An isoleucine in a loop between two short strands, with a glycine on either side, is the most distinctive residue of this site on a DUF3846 domain-containing protein from Priestia aryabhattai. Nearby lies a helix mixing greasy and acidic side chains.

Target sequence: MLKVIIVEPNEMPYVREIGDGLYCMRKIVGGYIECVNLGIGLTLVCNEEGKLNGLPPNRIVGGDVIAGTFFLTKREANTGDFVDLSELEIEMLMNDFCEFVIGR

Starting nanobody, numbered sequentially rather than by an antibody scheme: EVQLVESGGGLVQTGGSLRLSCTASGSISSFDHIGWYRQVPGTQYELVAGINRNDRIAYEDSVKGRFTISRDNAKNTLYLQMNSLKPEDTGMYYCAGLNLAYATDSWGQGTQVTVSS

All structures and outcomes here are computed, and real binding may differ. Each candidate makes one substitution in the binder and is compared with the best design so far.

Q: Leu98, in CDR3, packs against the target's Ile40. Does L98T make the binder less sticky?

A: Yes, it is predicted to be less sticky. Thr98 cannot be placed with confidence. A shorter, more polar side chain probably covers the greasy isoleucine poorly.

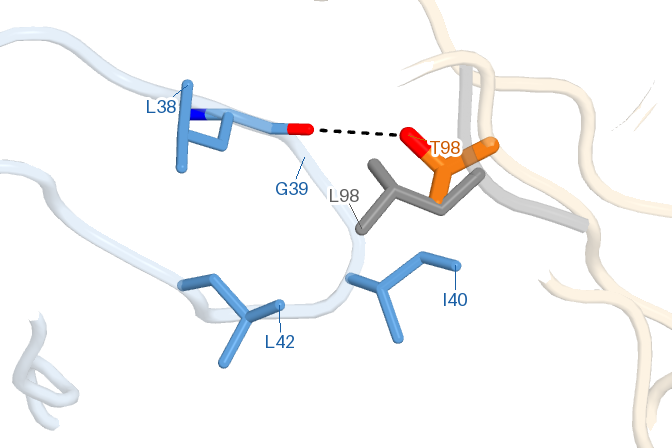
L98T beside the target's Leu38, Gly39, Ile40 and Leu42, with the old side chain gray, the new one orange and target residues blue. Each close-up shows one of several predicted models, with close polar atoms joined by dashes; some don't hold up in repeat predictions, and the text doesn't count them.

Q: Arg53, in CDR2, has no consistent contact with the target. Does R53I help the binder stick?

A: No, predicted binding stays roughly where it was. Ile53 finds no lasting partner either. Elsewhere, the binder's Tyr37 and Leu100 gain packing on the target's Ile40 and Leu38, respectively, without evident benefit.

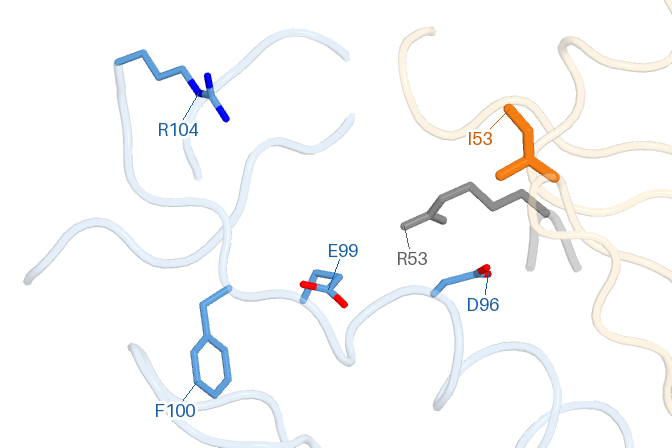
R53I with the target's Asp96, Glu99, Phe100 and Arg104.

Q: Tyr102, in CDR3, only grazes the target's Gly62. If Y102P were built, would it beat the best design so far?

A: Probably not; it is expected to fall far short, and its pose is uncertain. The preceding binder residues, Leu100 and Ala101, hydrogen-bond backbone to backbone with the target's Gly62 loop. Proline, rigid and lacking an amide hydrogen, may distort that pairing.

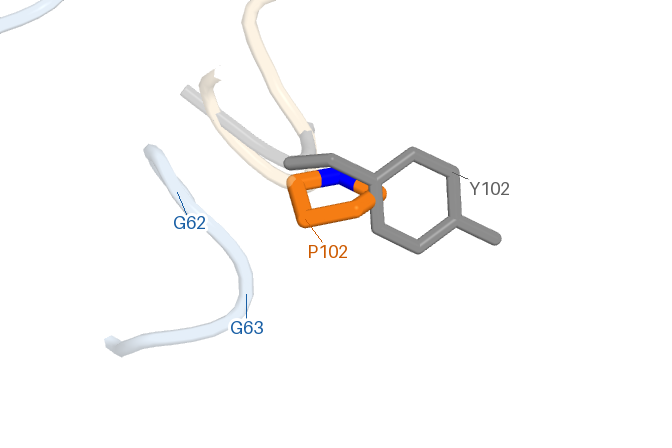
Y102P with the target's Gly62 and Gly63.

Q: Gly50, in CDR2, just brushes the target's Met92. Is G50L bad news for binding?

A: Yes, the prediction is bad news. Leu50 packs on Met92, but the binder's Ala58 loses its packing on the target's Glu91. The added bulk may push the helix away.

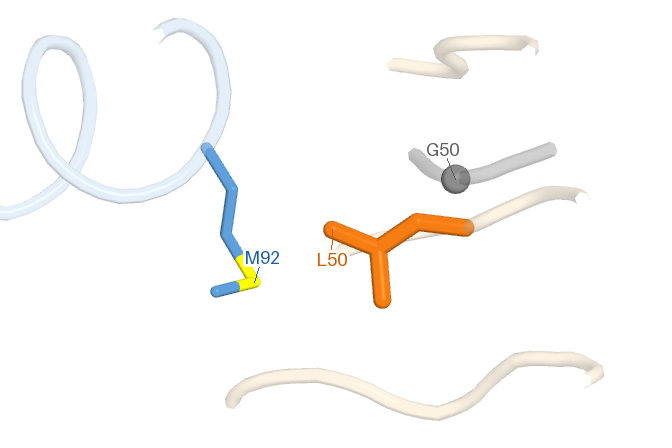
G50L with the target's Met92.

Q: Asp32, in CDR1, lightly touches the target's Asp96 and Phe100. Does D32H undermine what the binder already does well?

A: No, it keeps pace in the prediction. His32 only skims Asp96, so it seems to remove a negative charge without finding a firm partner.

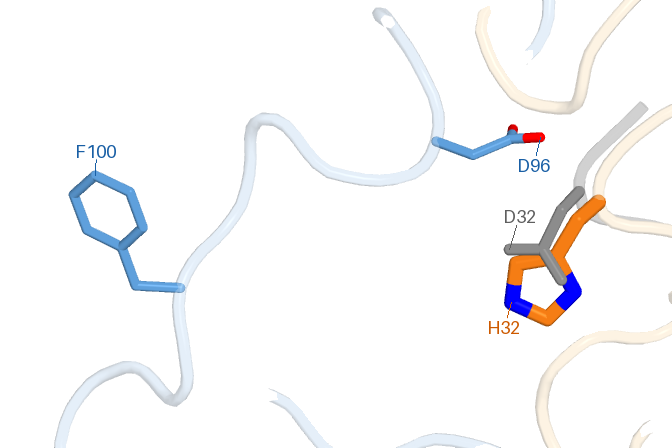
D32H with the target's Asp96 and Phe100.

Q: Thr104, in CDR3, makes glancing contact with the target's Leu38. Is the T104Y variant less sticky?

A: No, it is modelled as about equally sticky. The ring reaches Leu38 no better than threonine does. The binder's His33 gains packing on the target's Leu93, to little effect.

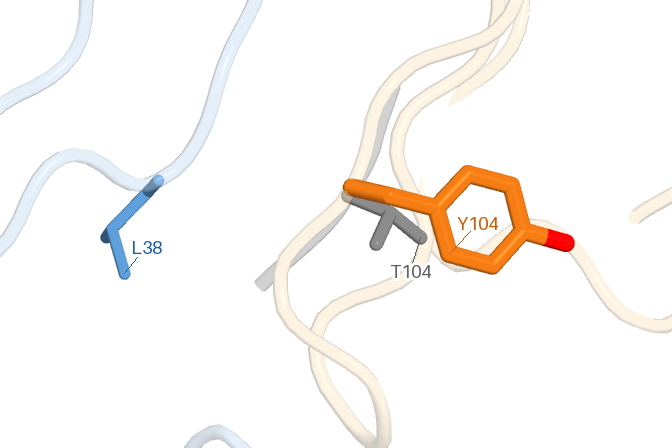
T104Y with the target's Leu38.

Q: Asn54, in CDR2, hydrogen-bonds to the target's Glu99. In your view, does N54F improve binding?

A: No, computed binding hardly moves. Phe54 gives up the bond and grazes the target's Asn95, while the binder's Leu100 gains packing on the target's Leu38. Either the bond is worth little or the changes offset each other.

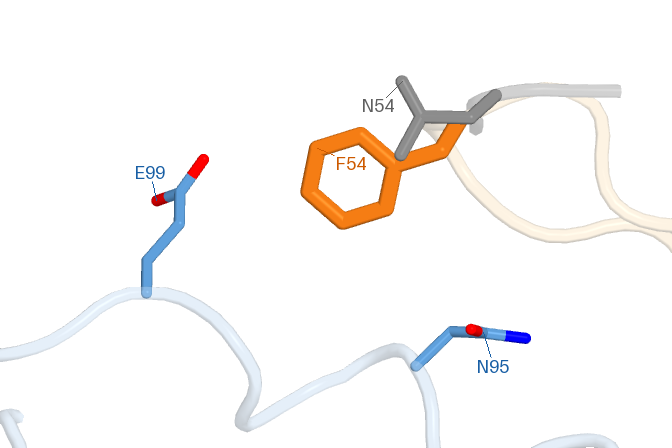
N54F with the target's Asn95 and Glu99.

Q: The binder's Thr104 still only brushes the target's Leu38. Would T104W outdo the best design so far?

A: Probably not; they are predicted to be even. Tryptophan also stays at the fringe of Leu38, suggesting that this position tolerates bulk but cannot use it.

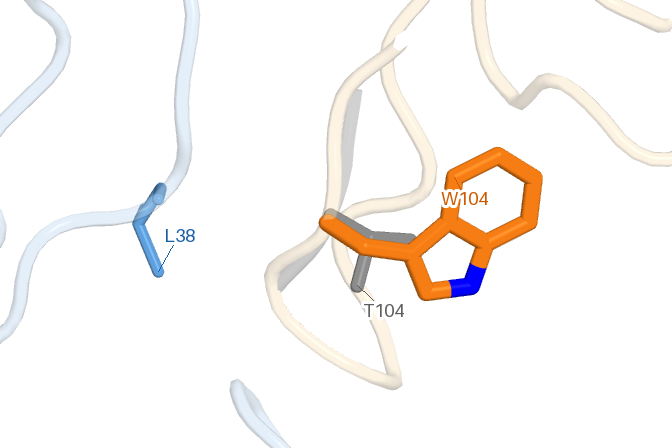
T104W with the target's Leu38.

Q: His33, in CDR1, packs on the target's Met92 and hydrogen-bonds to its Asp96. May I ask whether H33M is bad news?

A: No, it is good news for predicted binding, and H33M is carried forward. Met33 loses the hydrogen bond but packs on both Met92 and Ile40. The binder's Ala58 and Leu100 gain packing on the target's Leu88 and Leu38, respectively. A flexible, nonpolar chain apparently suits this greasy patch, even though the binder's Asp32 now sits close to the like-charged Asp96.

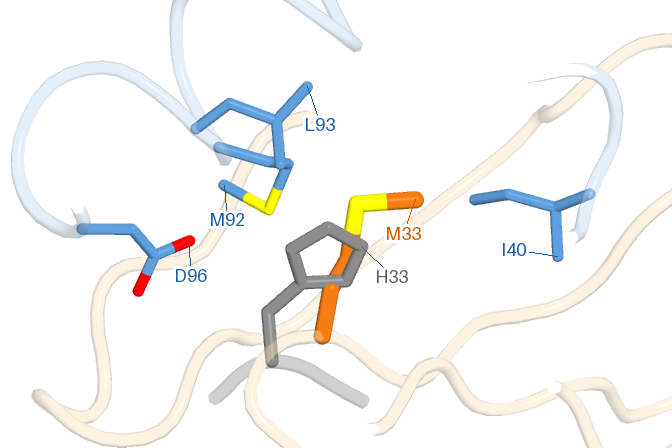
H33M with the target's Ile40, Met92, Leu93 and Asp96.

Q: Arg56, in CDR2, packs on the target's Glu91 and forms a salt bridge with it. Does R56G undermine the H33M design?

A: No, it is expected to keep pace. Gly56 loses both interactions and merely skims the target's Met92. The bridge may be worth little because water competes for the charges.

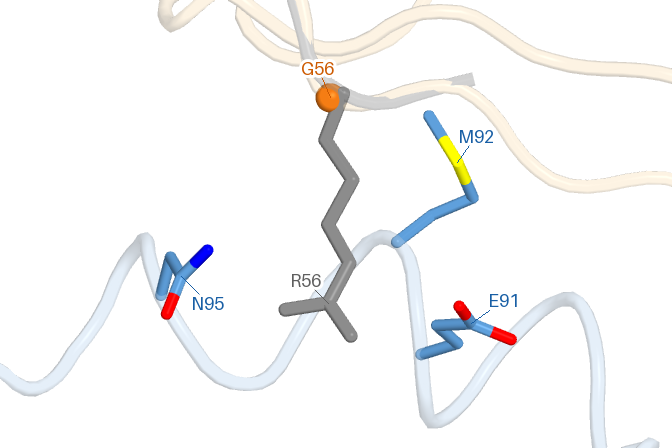
R56G with the target's Glu91, Met92 and Asn95.

Q: With Arg56 still bridging to the target's Glu91, does R56K leave the binder less sticky?

A: No, predicted stickiness is about equal. Lys56 keeps the charge but only brushes Glu91 and Met92, again suggesting that the bridge is dispensable.

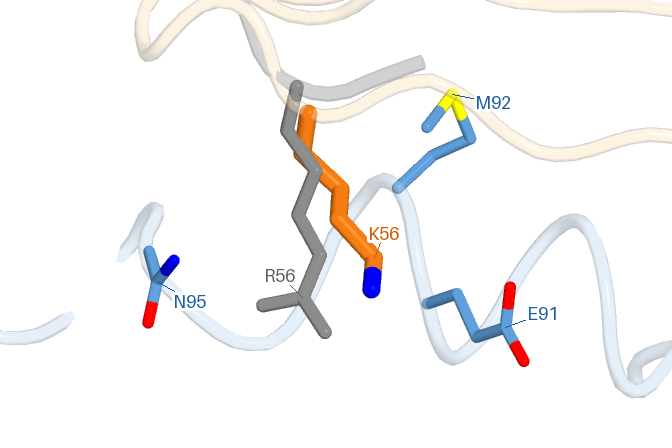
R56K with the target's Glu91, Met92 and Asn95.

Q: The binder's Asn54 now only grazes the target's Asn95. Does N54Q make it stick better?

A: No, modelled binding stays about the same. The longer amide lightly touches the target's Asn95 and Asp96. Like the phenylalanine result, this points to a peripheral position.

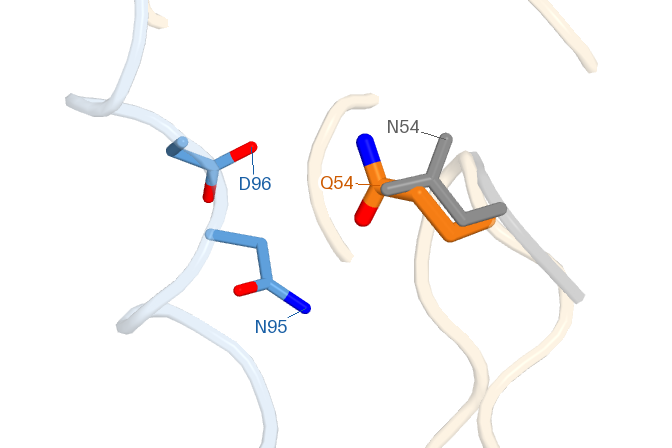
N54Q with the target's Asn95 and Asp96.

Q: The binder's Asp32 lies near the target's Asp96, negative against negative. Would D32N beat the best design so far?

A: Most likely, yes, according to the prediction, and D32N joins H33M. Asn32 packs on Asp96 and hydrogen-bonds to it. An amide of similar size plausibly turns repulsion into attraction. Histidine, tried before H33M, made no such bond and brought no gain, so removing the charge may not be enough.

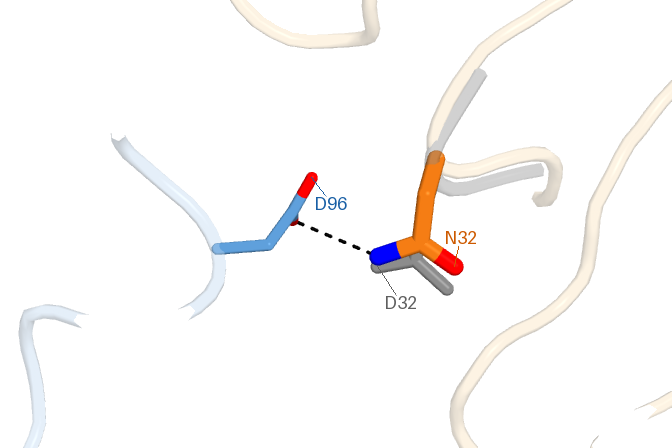
D32N with the target's Asp96.

Q: Asp105, in CDR3, packs on the target's Gly39 and Ile40 and hydrogen-bonds to the Ile40 backbone. Is D105Q bad news?

A: Yes, very bad news for predicted binding. Gln105 keeps the bond and the Gly39 contact but no longer packs on Ile40. The binder's Leu98 slips from the target's Gly39 and Ile40 onto Leu38, and the binder's Ala103 loses its hold on Leu38. The longer side chain seems to shift CDR3 out of its fit.

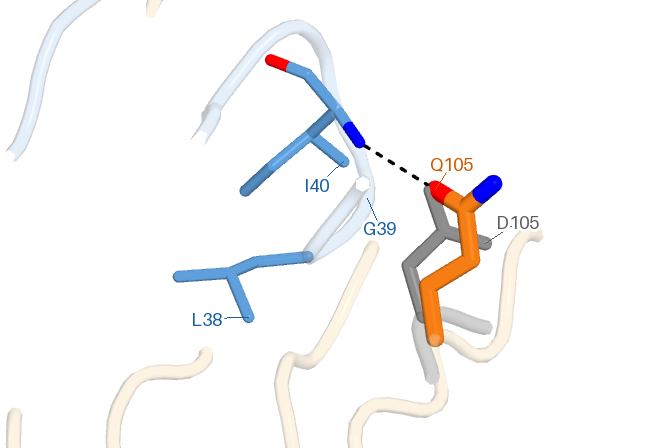
D105Q with the target's Leu38, Gly39 and Ile40.

Q: Ala58, in CDR2, packs on the target's Leu88. Does A58G undermine the D32N/H33M design?

A: No, it is predicted to build on it, and A58G is kept. Gly58 only brushes the target's Leu88, Glu91 and Met92. The binder's Met33 loses packing on the target's Ile40 and Leu93, and its Arg56 loses packing on Glu91. These contacts do not explain the gain.

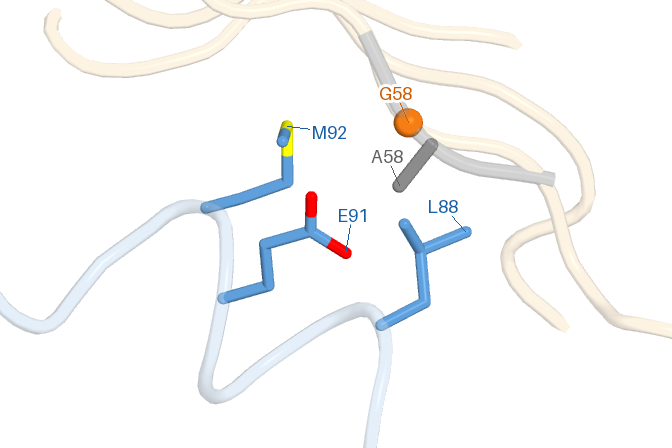
A58G with the target's Leu88, Glu91 and Met92.

Q: Leu100, in CDR3, packs on the target's Leu38, Asp96 and Phe97, and pairs backbones with its Gly62. Does L100R make the binder less sticky?

A: Yes, far less sticky in the prediction. Arg100 keeps all but the Leu38 contact and adds a hydrogen bond to the target's Ile60 backbone. The binder's Arg53 gains a salt bridge to the target's Glu99, and its Met33 regains Leu93. However, the binder's Ala101 loses its backbone bond to the target's Gly63, and its Asn52 and Leu98 lose packing on Met92 and Gly39, respectively. A long, charged side chain probably fits badly in this largely nonpolar spot.

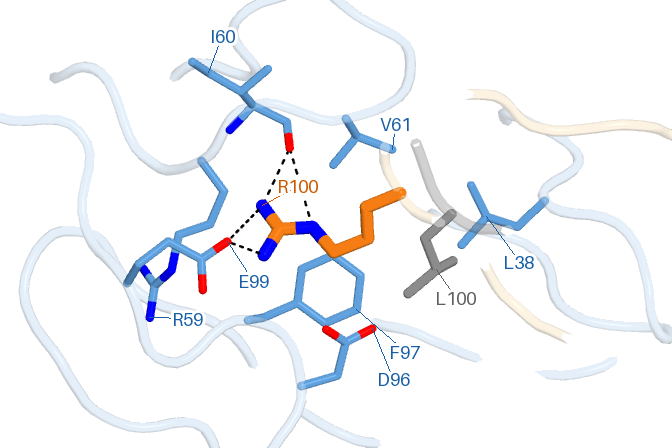
L100R with the target's Leu38, Arg59, Ile60, Val61, Asp96, Phe97 and Glu99.

Q: Gly97, at the base of CDR3, makes only faint contact with the target's Ile40. Does G97E improve binding?

A: No, predicted binding is roughly unchanged, so the glycine stays. Glu97 touches Ile40 just as faintly, and its side chain may point away from the interface.

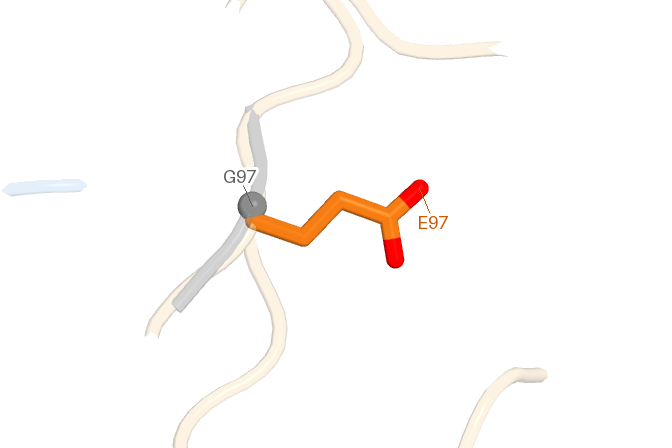
G97E, with no target residue near enough to be drawn.

The best design overall is D32N/H33M/A58G. It is predicted to bind far better than the starting nanobody, with a confidently modelled interface.

Final sequence: EVQLVESGGGLVQTGGSLRLSCTASGSISSFNMIGWYRQVPGTQYELVAGINRNDRIGYEDSVKGRFTISRDNAKNTLYLQMNSLKPEDTGMYYCAGLNLAYATDSWGQGTQVTVSS

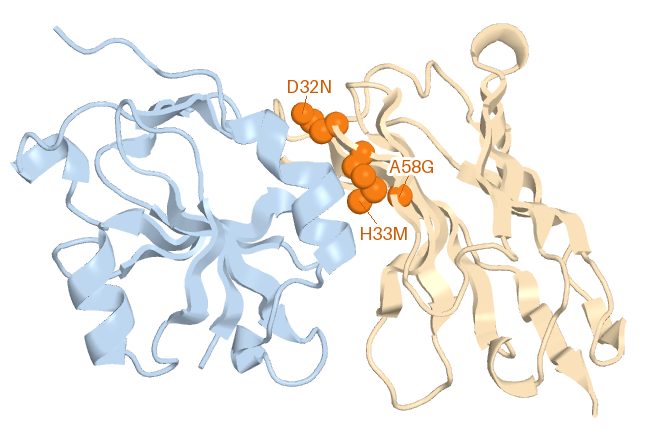
The whole final complex, with the target pale blue, the binder pale orange and the side chains that differ from the start as orange spheres.

The predictions favor a binder that covers the target's Leu38, Gly39 and Ile40 closely. The binder's Leu98, Ala103, Tyr37 and Trp107 provide nonpolar packing there, and the short Asp105 bonds to the Ile40 backbone. Binder position 100 suits leucine, which lies against the target's Leu38 and Phe97, while the backbone at binder positions 100 and 101 pairs with the target's Gly62 and Gly63.

Along the helix, the predictions favor a flexible nonpolar side chain at binder position 33 facing the target's Met92, a neutral hydrogen-bond donor at 32 facing its Asp96, and glycine at 50 and 58. Binder positions 53, 54, 56, 97 and 104 are indifferent to the substitutions tried. The changes to avoid are a small polar residue at 98, arginine at 100, proline at 102, the longer glutamine at 105 and bulk at 50.